Client: The target is large ribosomal subunit protein uL10 from bacteria: MPLTKEQKKKILENLKEKLDKQKALIFVDFTGLKVKDLSSLRKELKKAFGELKVAKKTLLSLSLKEKGLKIEKEKLKGEIAMIFGYQDVISPSKMVYQFSKTNPNIKILGGFLENQFKEAEDIIMLAQLPSREVLISRLVGNIASPISGFINALQYNLKGLMYLLTKIKT

The starting minibinder is: SLRRLVVDRLVAMIGYNDEPDEKADEIIPPLAREYAREQGFSPEEEAQVERDVDDITDEVYRELFRD

Predicted starting complex, target first:
């Protein structure tokens, strides 16, 4: 059943409001996921100060374009949900990743972390970080100058966080 | 029909800017039971309607958000 023009306008306005507030935006393909499982993901995301929104790709694309967030439509394949993180970029990424490990019908497609486009691999890497409390606890136990820079990067910008992830690999 | 009742209810949730998946477990099963009761179904038929409505809900949900 098609949506009315008024319904589409309300959805678009709601999406634009969320896009203004978000710090993290993650796209997932939920093709084949049961409605009950999607509802469970939504409930878990609320615990991580996030939100899940499902809409047709045309409305999602229009909302992103109007907010200057550019993504190729080819990356948005399947049935798409947008996951909004309002508090930080790590918590929603962790929640989605953990959910995907037990629900193979959920696939992370990529997203925008602090309005910078990130591939699915980057989001997954971010999701595998220790919690903020664990990282702070490790800093208190280590006083070296490189550790101080690590904590500042985690607290203040995504660029520094992604840089430190490359250092952990080595 | 049961499918039409599910469609109408899920579309109404969207119209109120609700997420249909969020309230589906709360709203759709009672709707299915009421439908079965109005049809005069036996307890076995009512149980089948409740199983069927889960699949119907999944199908309708996917169609509402397909481009």
């Amino acid at each position: 059943m098609p949506l009315t023009k008024e319904q589409k306008k309300k959805i678009l306005e709601n999406l634009k409001e969320k896009l203004d507030k978000q710090k993290a935006l993650i796209f997932v393909d939920f093709t084949g996921l049961k409605v009950k499982d999607l509802s469970s993901l939504r409930k878990e995301l609320k615990k991580a100060f996030g939100e899940l929104k499902v809409a047709k790709k045309t409305l999602l694309s229009l909302s992103l374009k109007e907010k200057g967030l550019k993504i190729e439509k080819e990356k948005l394949k399947g049935e798409i949900a947008m996951i909004f993180g309002y508090q930080d970029v790590i918590s929603p990424s962790k929640m989605v990743y953990q959910f995907s490990k037990t629900n193979p019908n959920i696939k992370i497609l990529g997203g925008f972390l602090e309005n910078q486009f990130k591939e699915a691999e980057d989001i997954i890497m971010l999701a595998q970080l220790p919690s903020r409390e664990v990282l702070i606890s490790r800093l208190v136990g280590n006083i070296a100058s490189p550790i101080s820079g690590f904590i500042n990067a985690l607290q203040y910008n995504l660029k520094g966080l992604m840089y430190l992830l490359t250092k952990i690999k080595t | 029909s049961l499918r039409r009742l599910v469609v109408d209810r899920l579309v109404a949730m969207i119209g109120y800017n609700d997420e249909p998946d969020e309230k589906a477990d709360e709203i759709i099963p009672p709707l299915a039971r009421e439908y079965a009761r109005e049809q005069g179904f036996s307890p076995e038929e009512e149980a089948q309607v409740e199983r069927d409505v889960d699949d119907i809900t999944d199908e309708v949900y996917r169609e509402l958000f397909r481009d």

Consultant: All structures and binding effects here are computed estimates, untested by experiment.

Client: The first variant makes the binder swaps p.Asn17Phe and p.Asp67Tyr. Asn17 rests on target Asn14, while Asp67 lies against target Lys56 and Lys57 and hydrogen-bonds to the backbone of Lys57 and Thr58. What happens?

Consultant: The pair is predicted to impair binding, and no reliable placement emerges. Aromatic rings may suit these polar surroundings poorly. The starting design remains the incumbent, our best so far.

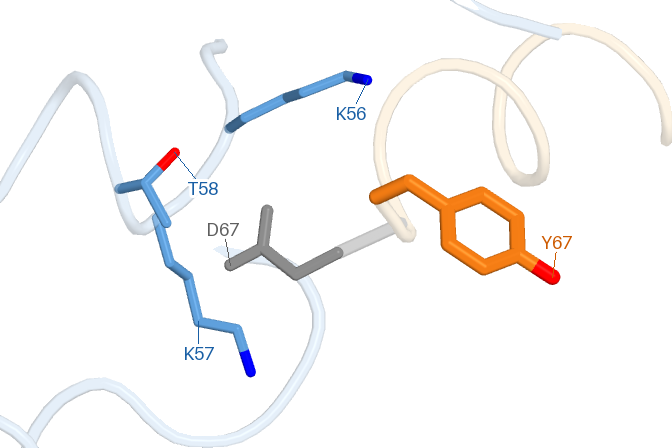
Position 67 with p.Asp67Tyr near target Lys56, Lys57 and Thr58, with the old side chain gray, the new one orange and target residues blue. Here and below, any dashes link polar atoms that lie close in one sampled model; some don't hold up in repeat predictions, and the text doesn't count them.

Client: What about p.Val11Leu, p.Asp21Ser, p.Asp54Ile and p.Asp67Trp? On the target, Val11 touches Met1, Asp54 pairs with Lys36, and Asp67 holds the Lys57 region. Asp21 contacts Leu38, hydrogen-bonds through its backbone to Ser39 and forms a salt bridge with Arg42.

Consultant: This variant is computed to be unfavorable, with an uncertain binding position. Stripping acids from a surface that faces lysines and arginine plausibly costs electrostatic attraction.

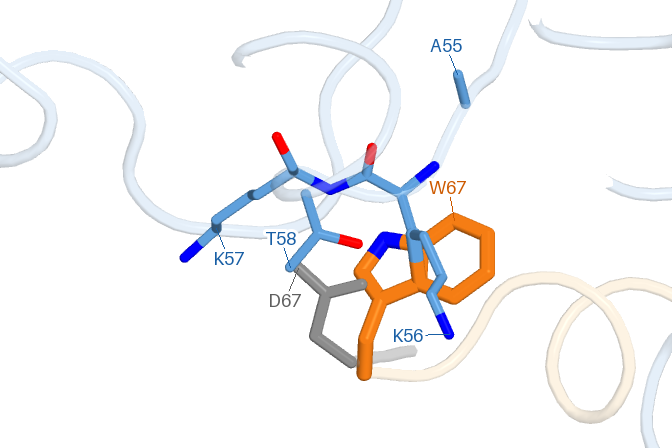
The swap p.Asp67Trp beside target Ala55, Lys56, Lys57 and Thr58.

Client: Consider p.Asp21Asn, p.Asp25Glu and p.Thr57Val, where the old residues meet target Arg42, Lys36 and Val35, respectively.

Consultant: Together they are predicted to impair binding, and the model cannot settle on a complex. Asparagine keeps aspartate's shape without its charge, so a weaker pairing with target Arg42 is one possible cause.

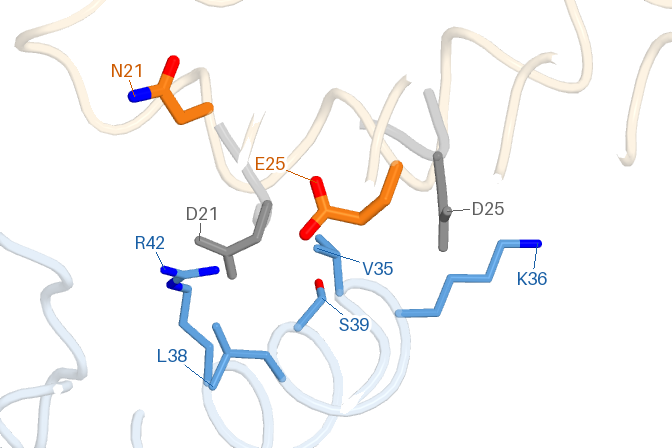
The swaps p.Asp25Glu and p.Asp21Asn near target Lys36, Ser39 and Arg42.

Client: How do p.Val7Ile, p.Asp8Glu and p.Phe65Arg fare? Val7 leans on target Met1, Asp8 only grazes it, and Phe65 covers target Val54 and Ala55.

Consultant: The combination is computed to be unfavorable and has no dependable pose. I suspect the arginine, which brings positive charge to a nonpolar patch on a lysine-rich target, though it is not tried alone.

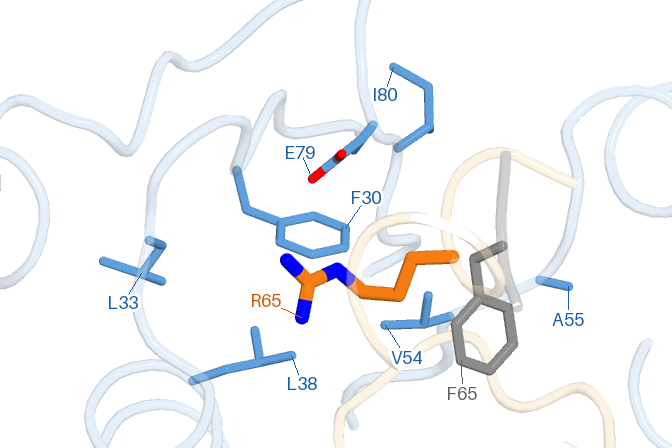
The swap p.Phe65Arg, overlaid on the earlier pose, near target Phe30, Val54 and Ala55.

Client: Take p.Asn17Asp, p.Glu22Met and p.Tyr61Lys. Asn17 touches target Asn14, Glu22 lies against target Arg42 and pairs with Lys46, and Tyr61 sits on target Phe30, Val35 and Leu38.

Consultant: These are predicted to impair binding, leaving the arrangement unresolved. Methionine cannot form a salt bridge, and lysine is probably a poor substitute for a ring on a hydrophobic patch.

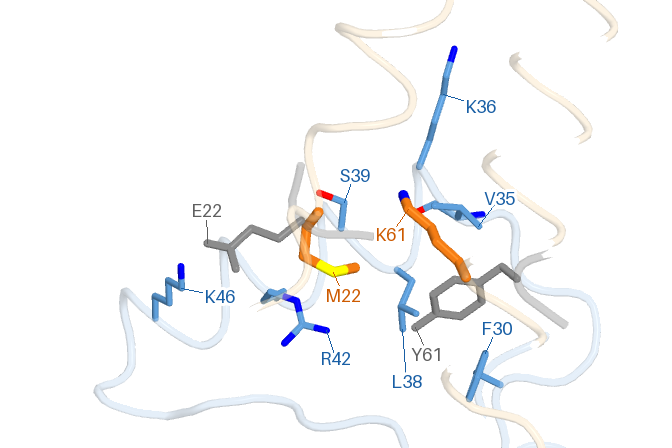
The swaps p.Tyr61Lys and p.Glu22Met, overlaid on the earlier pose, near target Phe30, Val35, Arg42 and Lys46.

Client: And p.Glu22Met with p.Leu64Lys? Glu22 is the partner of target Lys46, while Leu64 just brushes target Met1 and Lys56.

Consultant: That pairing is computed to be unfavorable, without a trustworthy pose. Both swaps make the binder more positive, which could weaken its attraction to this basic face.

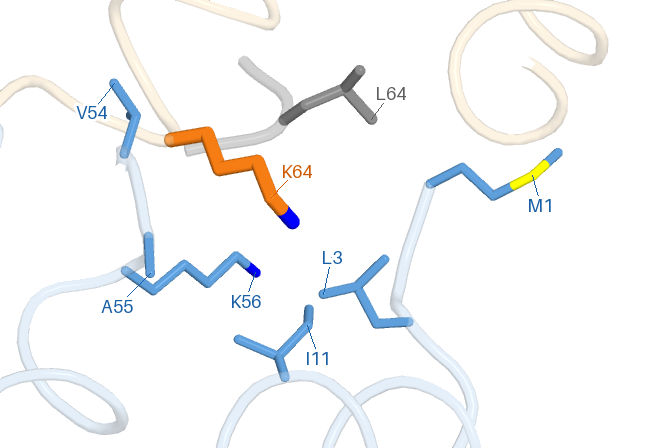
The swap p.Leu64Lys, overlaid on the earlier pose, near target Met1, Leu3 and Lys56.

Client: What follows from p.Val11Ile, p.Ala24Asp and p.Asp67Glu? Val11 contacts target Met1, Ala24 skims target Val35, and Asp67 bonds to the target backbone at Lys57 and Thr58.

Consultant: The variant is predicted to impair binding, and its position is uncertain. Extra negative charge is evidently no guarantee: an aspartate beside nonpolar target Val35 may be hard to accommodate.

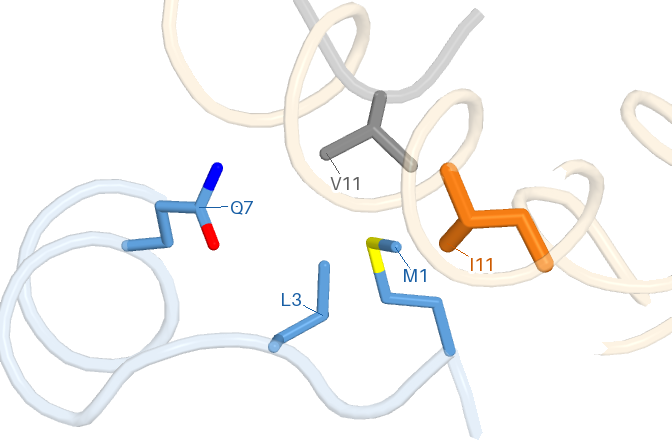
The swap p.Val11Ile, overlaid on the earlier pose, near target Met1, Leu3 and Gln7.

Client: Suppose we make p.Ala24Val and p.Asp25Leu, with Ala24 at the edge of target Val35 and Asp25 against target Lys36.

Consultant: The result is computed to be unfavorable, with no convincing complex. Leucine gives up charge complementarity with the lysine, and branched valine may fit the binder's helix less well than alanine.

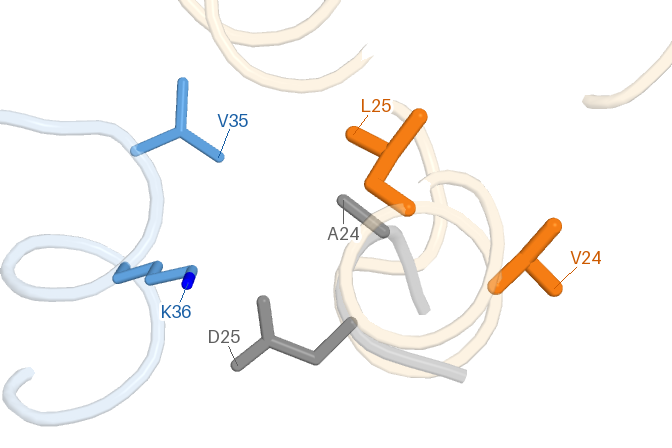
The swaps p.Asp25Leu and p.Ala24Val, overlaid on the earlier pose, near target Val35 and Lys36.

Client: Next come p.Asp8Gly, p.Glu19Gln, p.Glu22Gln and p.Asp67Asn. On the target, Asp8 grazes Met1, Glu19 forms salt bridges with Arg42 and Lys53, Glu22 pairs with Lys46, and Asp67 lies along Lys56 and Lys57.

Consultant: This set is predicted to impair binding and gives no firm placement. Every swap removes an acid, so the combined loss of charge is a reasonable suspect, without implicating any particular position.

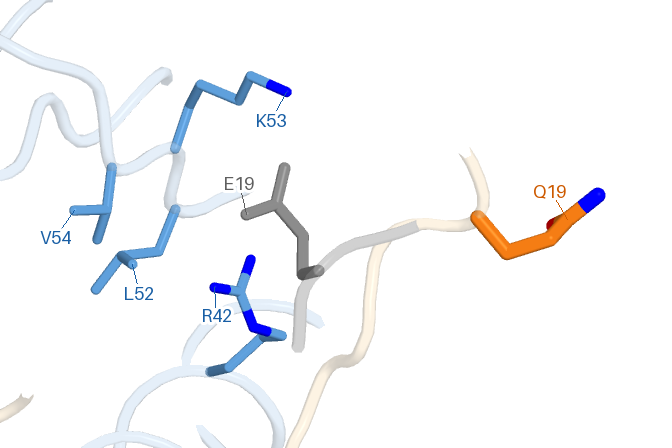
The swap p.Glu19Gln, overlaid on the earlier pose, near target Arg42, Lys53 and Val54.

Client: How about p.Asp54Gly and p.Phe65Leu? Asp54 pairs with target Lys36, and Phe65 rests on target Val54 and Ala55.

Consultant: They are computed to be unfavorable, and the pose is unreliable. Glycine drops the charge and may loosen the binder's third helix, while leucine offers less surface than a ring.

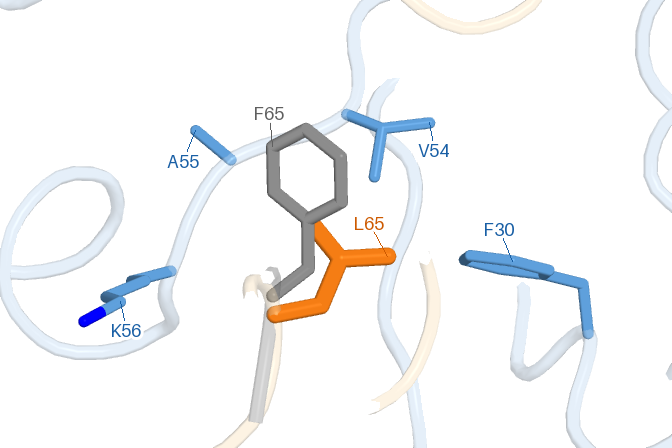
The swap p.Phe65Leu beside target Phe30, Val54 and Ala55.

Client: What of p.Tyr61Phe, p.Leu64Phe and p.Phe65Tyr? On the target, Tyr61 covers Phe30, Val35 and Leu38, Leu64 brushes Met1 and Lys56, and Phe65 covers Val54 and Ala55.

Consultant: This variant is predicted to improve binding and becomes the incumbent. Phe61 keeps only target Val35, Tyr65 retains target Val54 and Ala55, and Phe64 lies against target Leu3 and Lys56, hydrogen-bonding to the latter through its backbone. The larger side chain at 64 may fill space better, but credit belongs to the group.

The binder also shifts. Its Gly15 backbone bonds to target Gln7, Asp18 pairs with target Lys53, and Glu19 trades that lysine for target Lys46. Binder Asp21 loses its bond to target Ser39, and Asp25 leaves target Lys36.

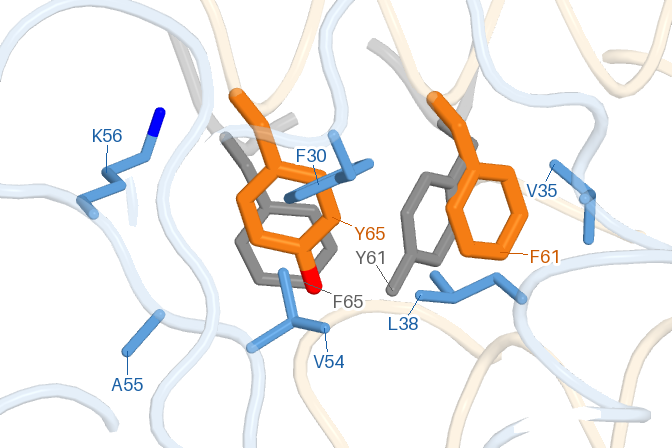
The swaps p.Phe65Tyr and p.Tyr61Phe near target Phe30, Val35, Val54 and Ala55.

Client: From there, consider p.Asp21Ser, p.Phe61Tyr and p.Asp67Glu. On the target, Asp21 touches Leu38 and Ser39 and pairs with Arg42, Phe61 contacts Val35, and Asp67 bonds to the Lys57 backbone.

Consultant: Against the new incumbent, this is computed to be unfavorable, with no secure pose. Serine cannot replace the salt bridge, although the restored hydroxyl at 61 or the longer acid at 67 could also matter.

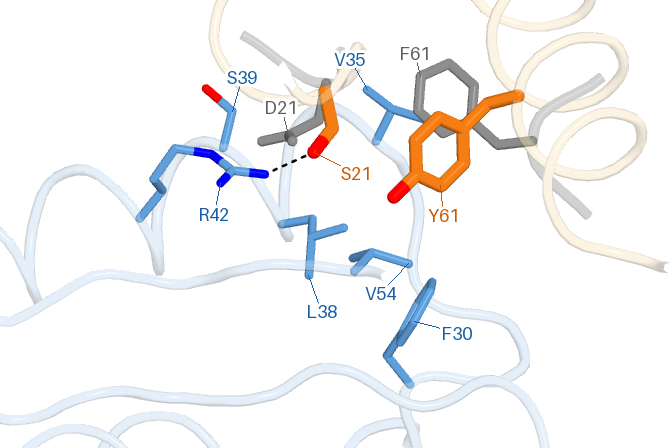
The swaps p.Asp21Ser and p.Phe61Tyr near target Val35, Leu38 and Arg42.

Client: And p.Asp18Tyr with p.Glu22Gly? Asp18 holds target Lys53 by a salt bridge and a backbone hydrogen bond, while Glu22 meets target Arg42 and Lys46.

Consultant: They are predicted to impair binding severely, and no credible complex appears. Neither replacement can pair with a lysine, and glycine may also destabilize the binder's second helix.

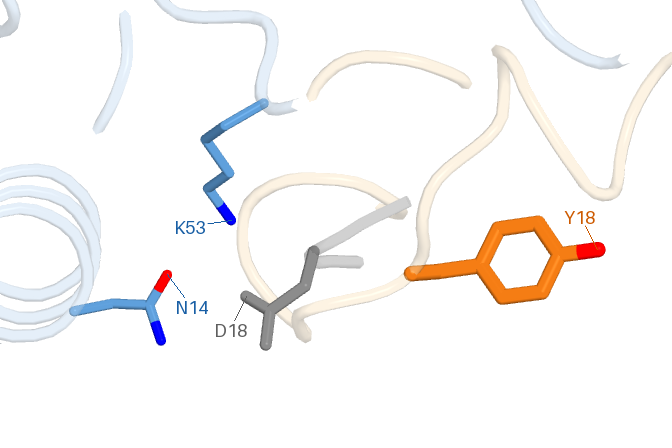
The swap p.Asp18Tyr, overlaid on the earlier pose, near target Asn14 and Lys53.

Client: Take p.Tyr16Gln, p.Asp18Ala, p.Phe61Leu and p.Phe64Leu. On the target, Tyr16 touches Gln7, Asp18 pairs with Lys53, Phe61 meets Val35, and Phe64 meets Leu3 and Lys56.

Consultant: The set is computed to be strongly unfavorable, with the placement in doubt. Shrinking the aromatics while removing an acid likely sacrifices both close fit and charge pairing.

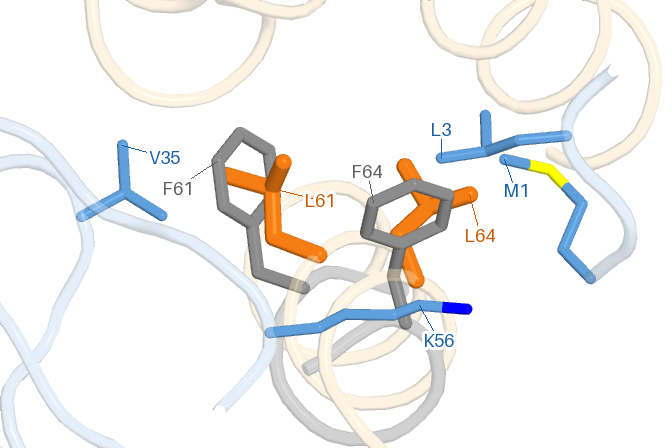
The swaps p.Phe64Leu and p.Phe61Leu near target Leu3, Val35 and Lys56.

Client: What does p.Arg62Asn do alone? Arg62 now makes only glancing contact with target Glu79.

Consultant: It is predicted to improve binding and is carried forward. Asn62 settles against target Glu79, binder Tyr65 adds target Phe30 and Glu79, and binder Asp25 forms a salt bridge with target Lys36. Arginine had no salt bridge to lose, so a shorter, neutral residue may let the binder seat more closely on this positive face.

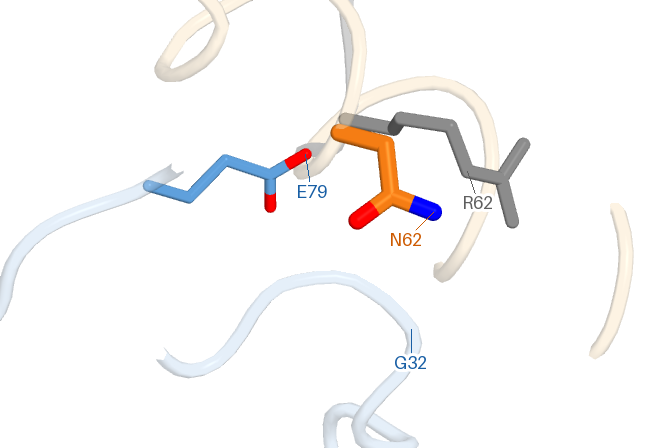
The swap p.Arg62Asn beside target Gly32 and Glu79.

Client: How do p.Glu19Leu and p.Glu22Tyr compare? Glu19 pairs with target Arg42 and Lys46 but sits close to target Glu51. Glu22 also touches Arg42 and pairs with Lys46.

Consultant: They are predicted to impair binding by a wide margin, leaving no reliable pose. Target Lys46 loses its acidic partners together, and the bulky replacements may crowd the site.

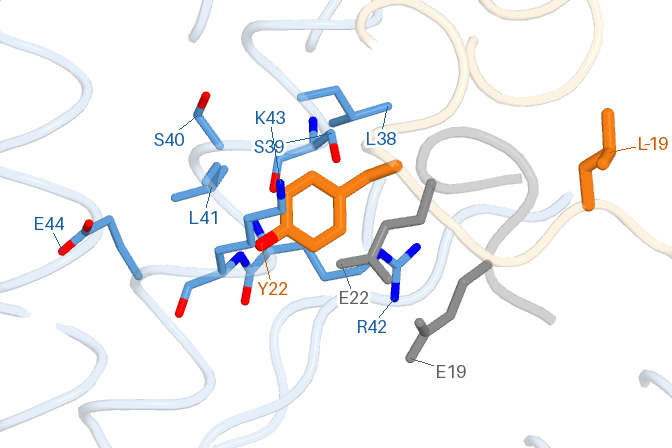
The swaps p.Glu19Leu and p.Glu22Tyr, overlaid on the earlier pose, near target Ser39, Arg42 and Lys43.

Client: What about p.Glu19Ala with p.Ile28Met? Glu19 has those same salt bridges and target Glu51 nearby, while Ile28 has no lasting target contact.

Consultant: This pair is computed to be favorable and becomes the incumbent. Ala19 still touches target Arg42, and Met28 stays off the interface. Relief of repulsion from target Glu51 may outweigh the lost bridges, provided binder Glu22 remains, as it did not in the other variants at 19. Met28 could also contribute indirectly.

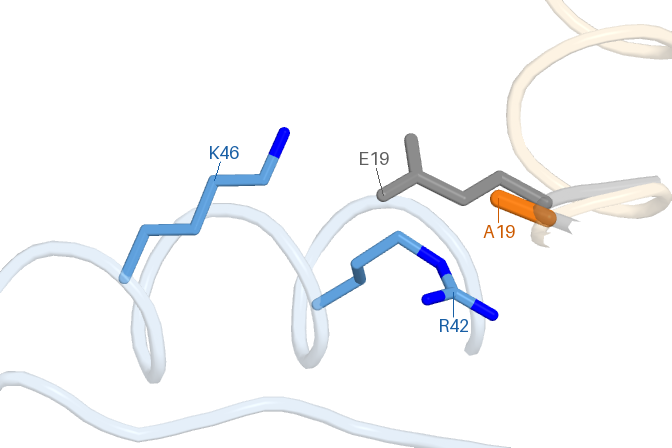
The swap p.Glu19Ala beside target Arg42 and Lys46.

Client: Consider p.Asp21Glu and p.Glu22Gln, where Asp21 touches target Leu38 and pairs with Arg42, and Glu22 touches target Arg42 and pairs with Lys46.

Consultant: The variant is predicted to impair binding. Glu21 keeps those contacts and adds target Ser39, whereas Gln22 still touches target Arg42 but loses the Lys46 salt bridge. That loss is the likeliest cause, consistent with the other replacements of Glu22.

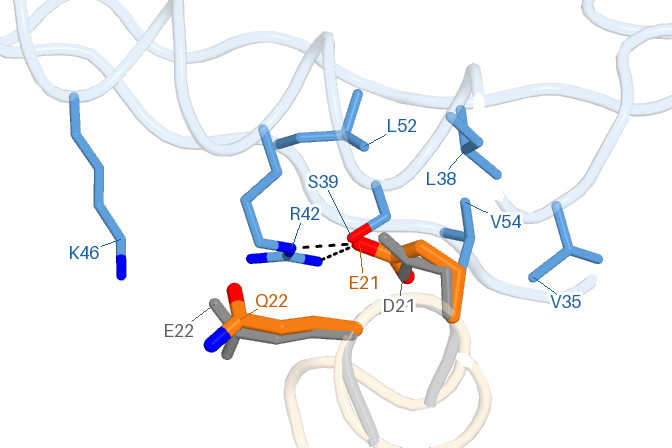
The swaps p.Asp21Glu and p.Glu22Gln near target Leu38, Ser39, Arg42 and Lys46.

Client: And p.Met13Ile, p.Ile14Val, p.Ala47Arg and p.Asn62His? Asn62 rests on target Glu79, and the others have no persistent target contact in the incumbent.

Consultant: These are computed to be favorable and are kept. His62 nestles against target Phe30, Thr31, Gly32, Leu33 and Glu79, hydrogen-bonding to Glu79 and the Leu33 backbone. Binder Phe61 gains target Phe30 and Leu38, while Tyr65 releases target Glu79. A compact, polar ring plausibly suits this loop, but the other swaps, though still off the interface, may share the credit.

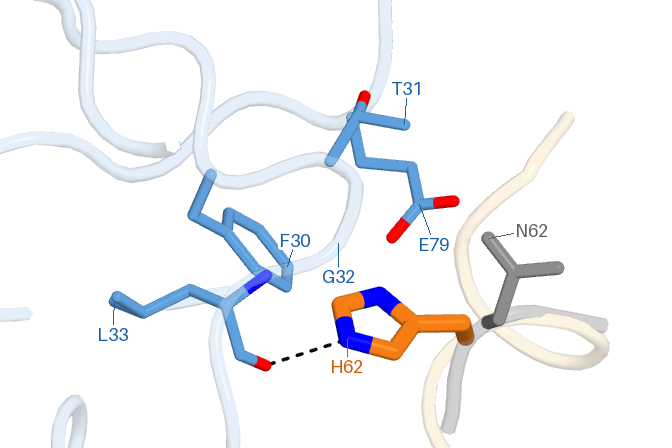
The swap p.Asn62His beside target Phe30, Thr31, Gly32, Leu33 and Glu79.

Client: Which design is best overall?

Consultant: That last variant, which has a confidently modeled interface and is predicted to bind far better than the start: SLRRLVVDRLVAIVGYNDAPDEKADEIMPPLAREYAREQGFSPEEERQVERDVDDITDEVFHEFYRD

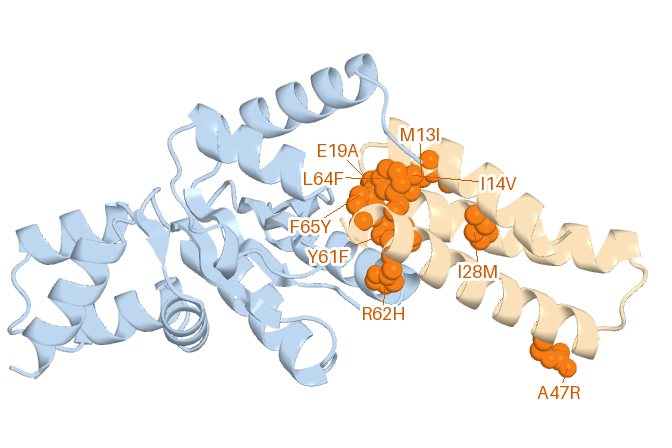
The whole final complex, with the target pale blue, the binder pale orange and side chains that differ from the start as orange spheres.

Client: So what does this target want from a binder?

Consultant: The predictions favor aromatic side chains on the binder's third helix: Phe61 over target Phe30, Val35 and Leu38, Phe64 against target Leu3 and Lys56, and Tyr65 over target Phe30, Val54 and Ala55. At 62 they favor a compact hydrogen-bonding residue, with histidine in the best design.

They also favor well-placed acids: Asp18 for target Lys53, Asp21 for Arg42, Glu22 for Lys46, Asp25 for Lys36 and Lys43, and Asp54 for Lys36. Position 19, near target Glu51, can be small and neutral.

They argue against neutralizing those acids, Glu22 especially, and against shrinking the aromatics or putting lysine or arginine in their place. Since most swaps come in groups, these patterns are firmer than the verdict on any one residue.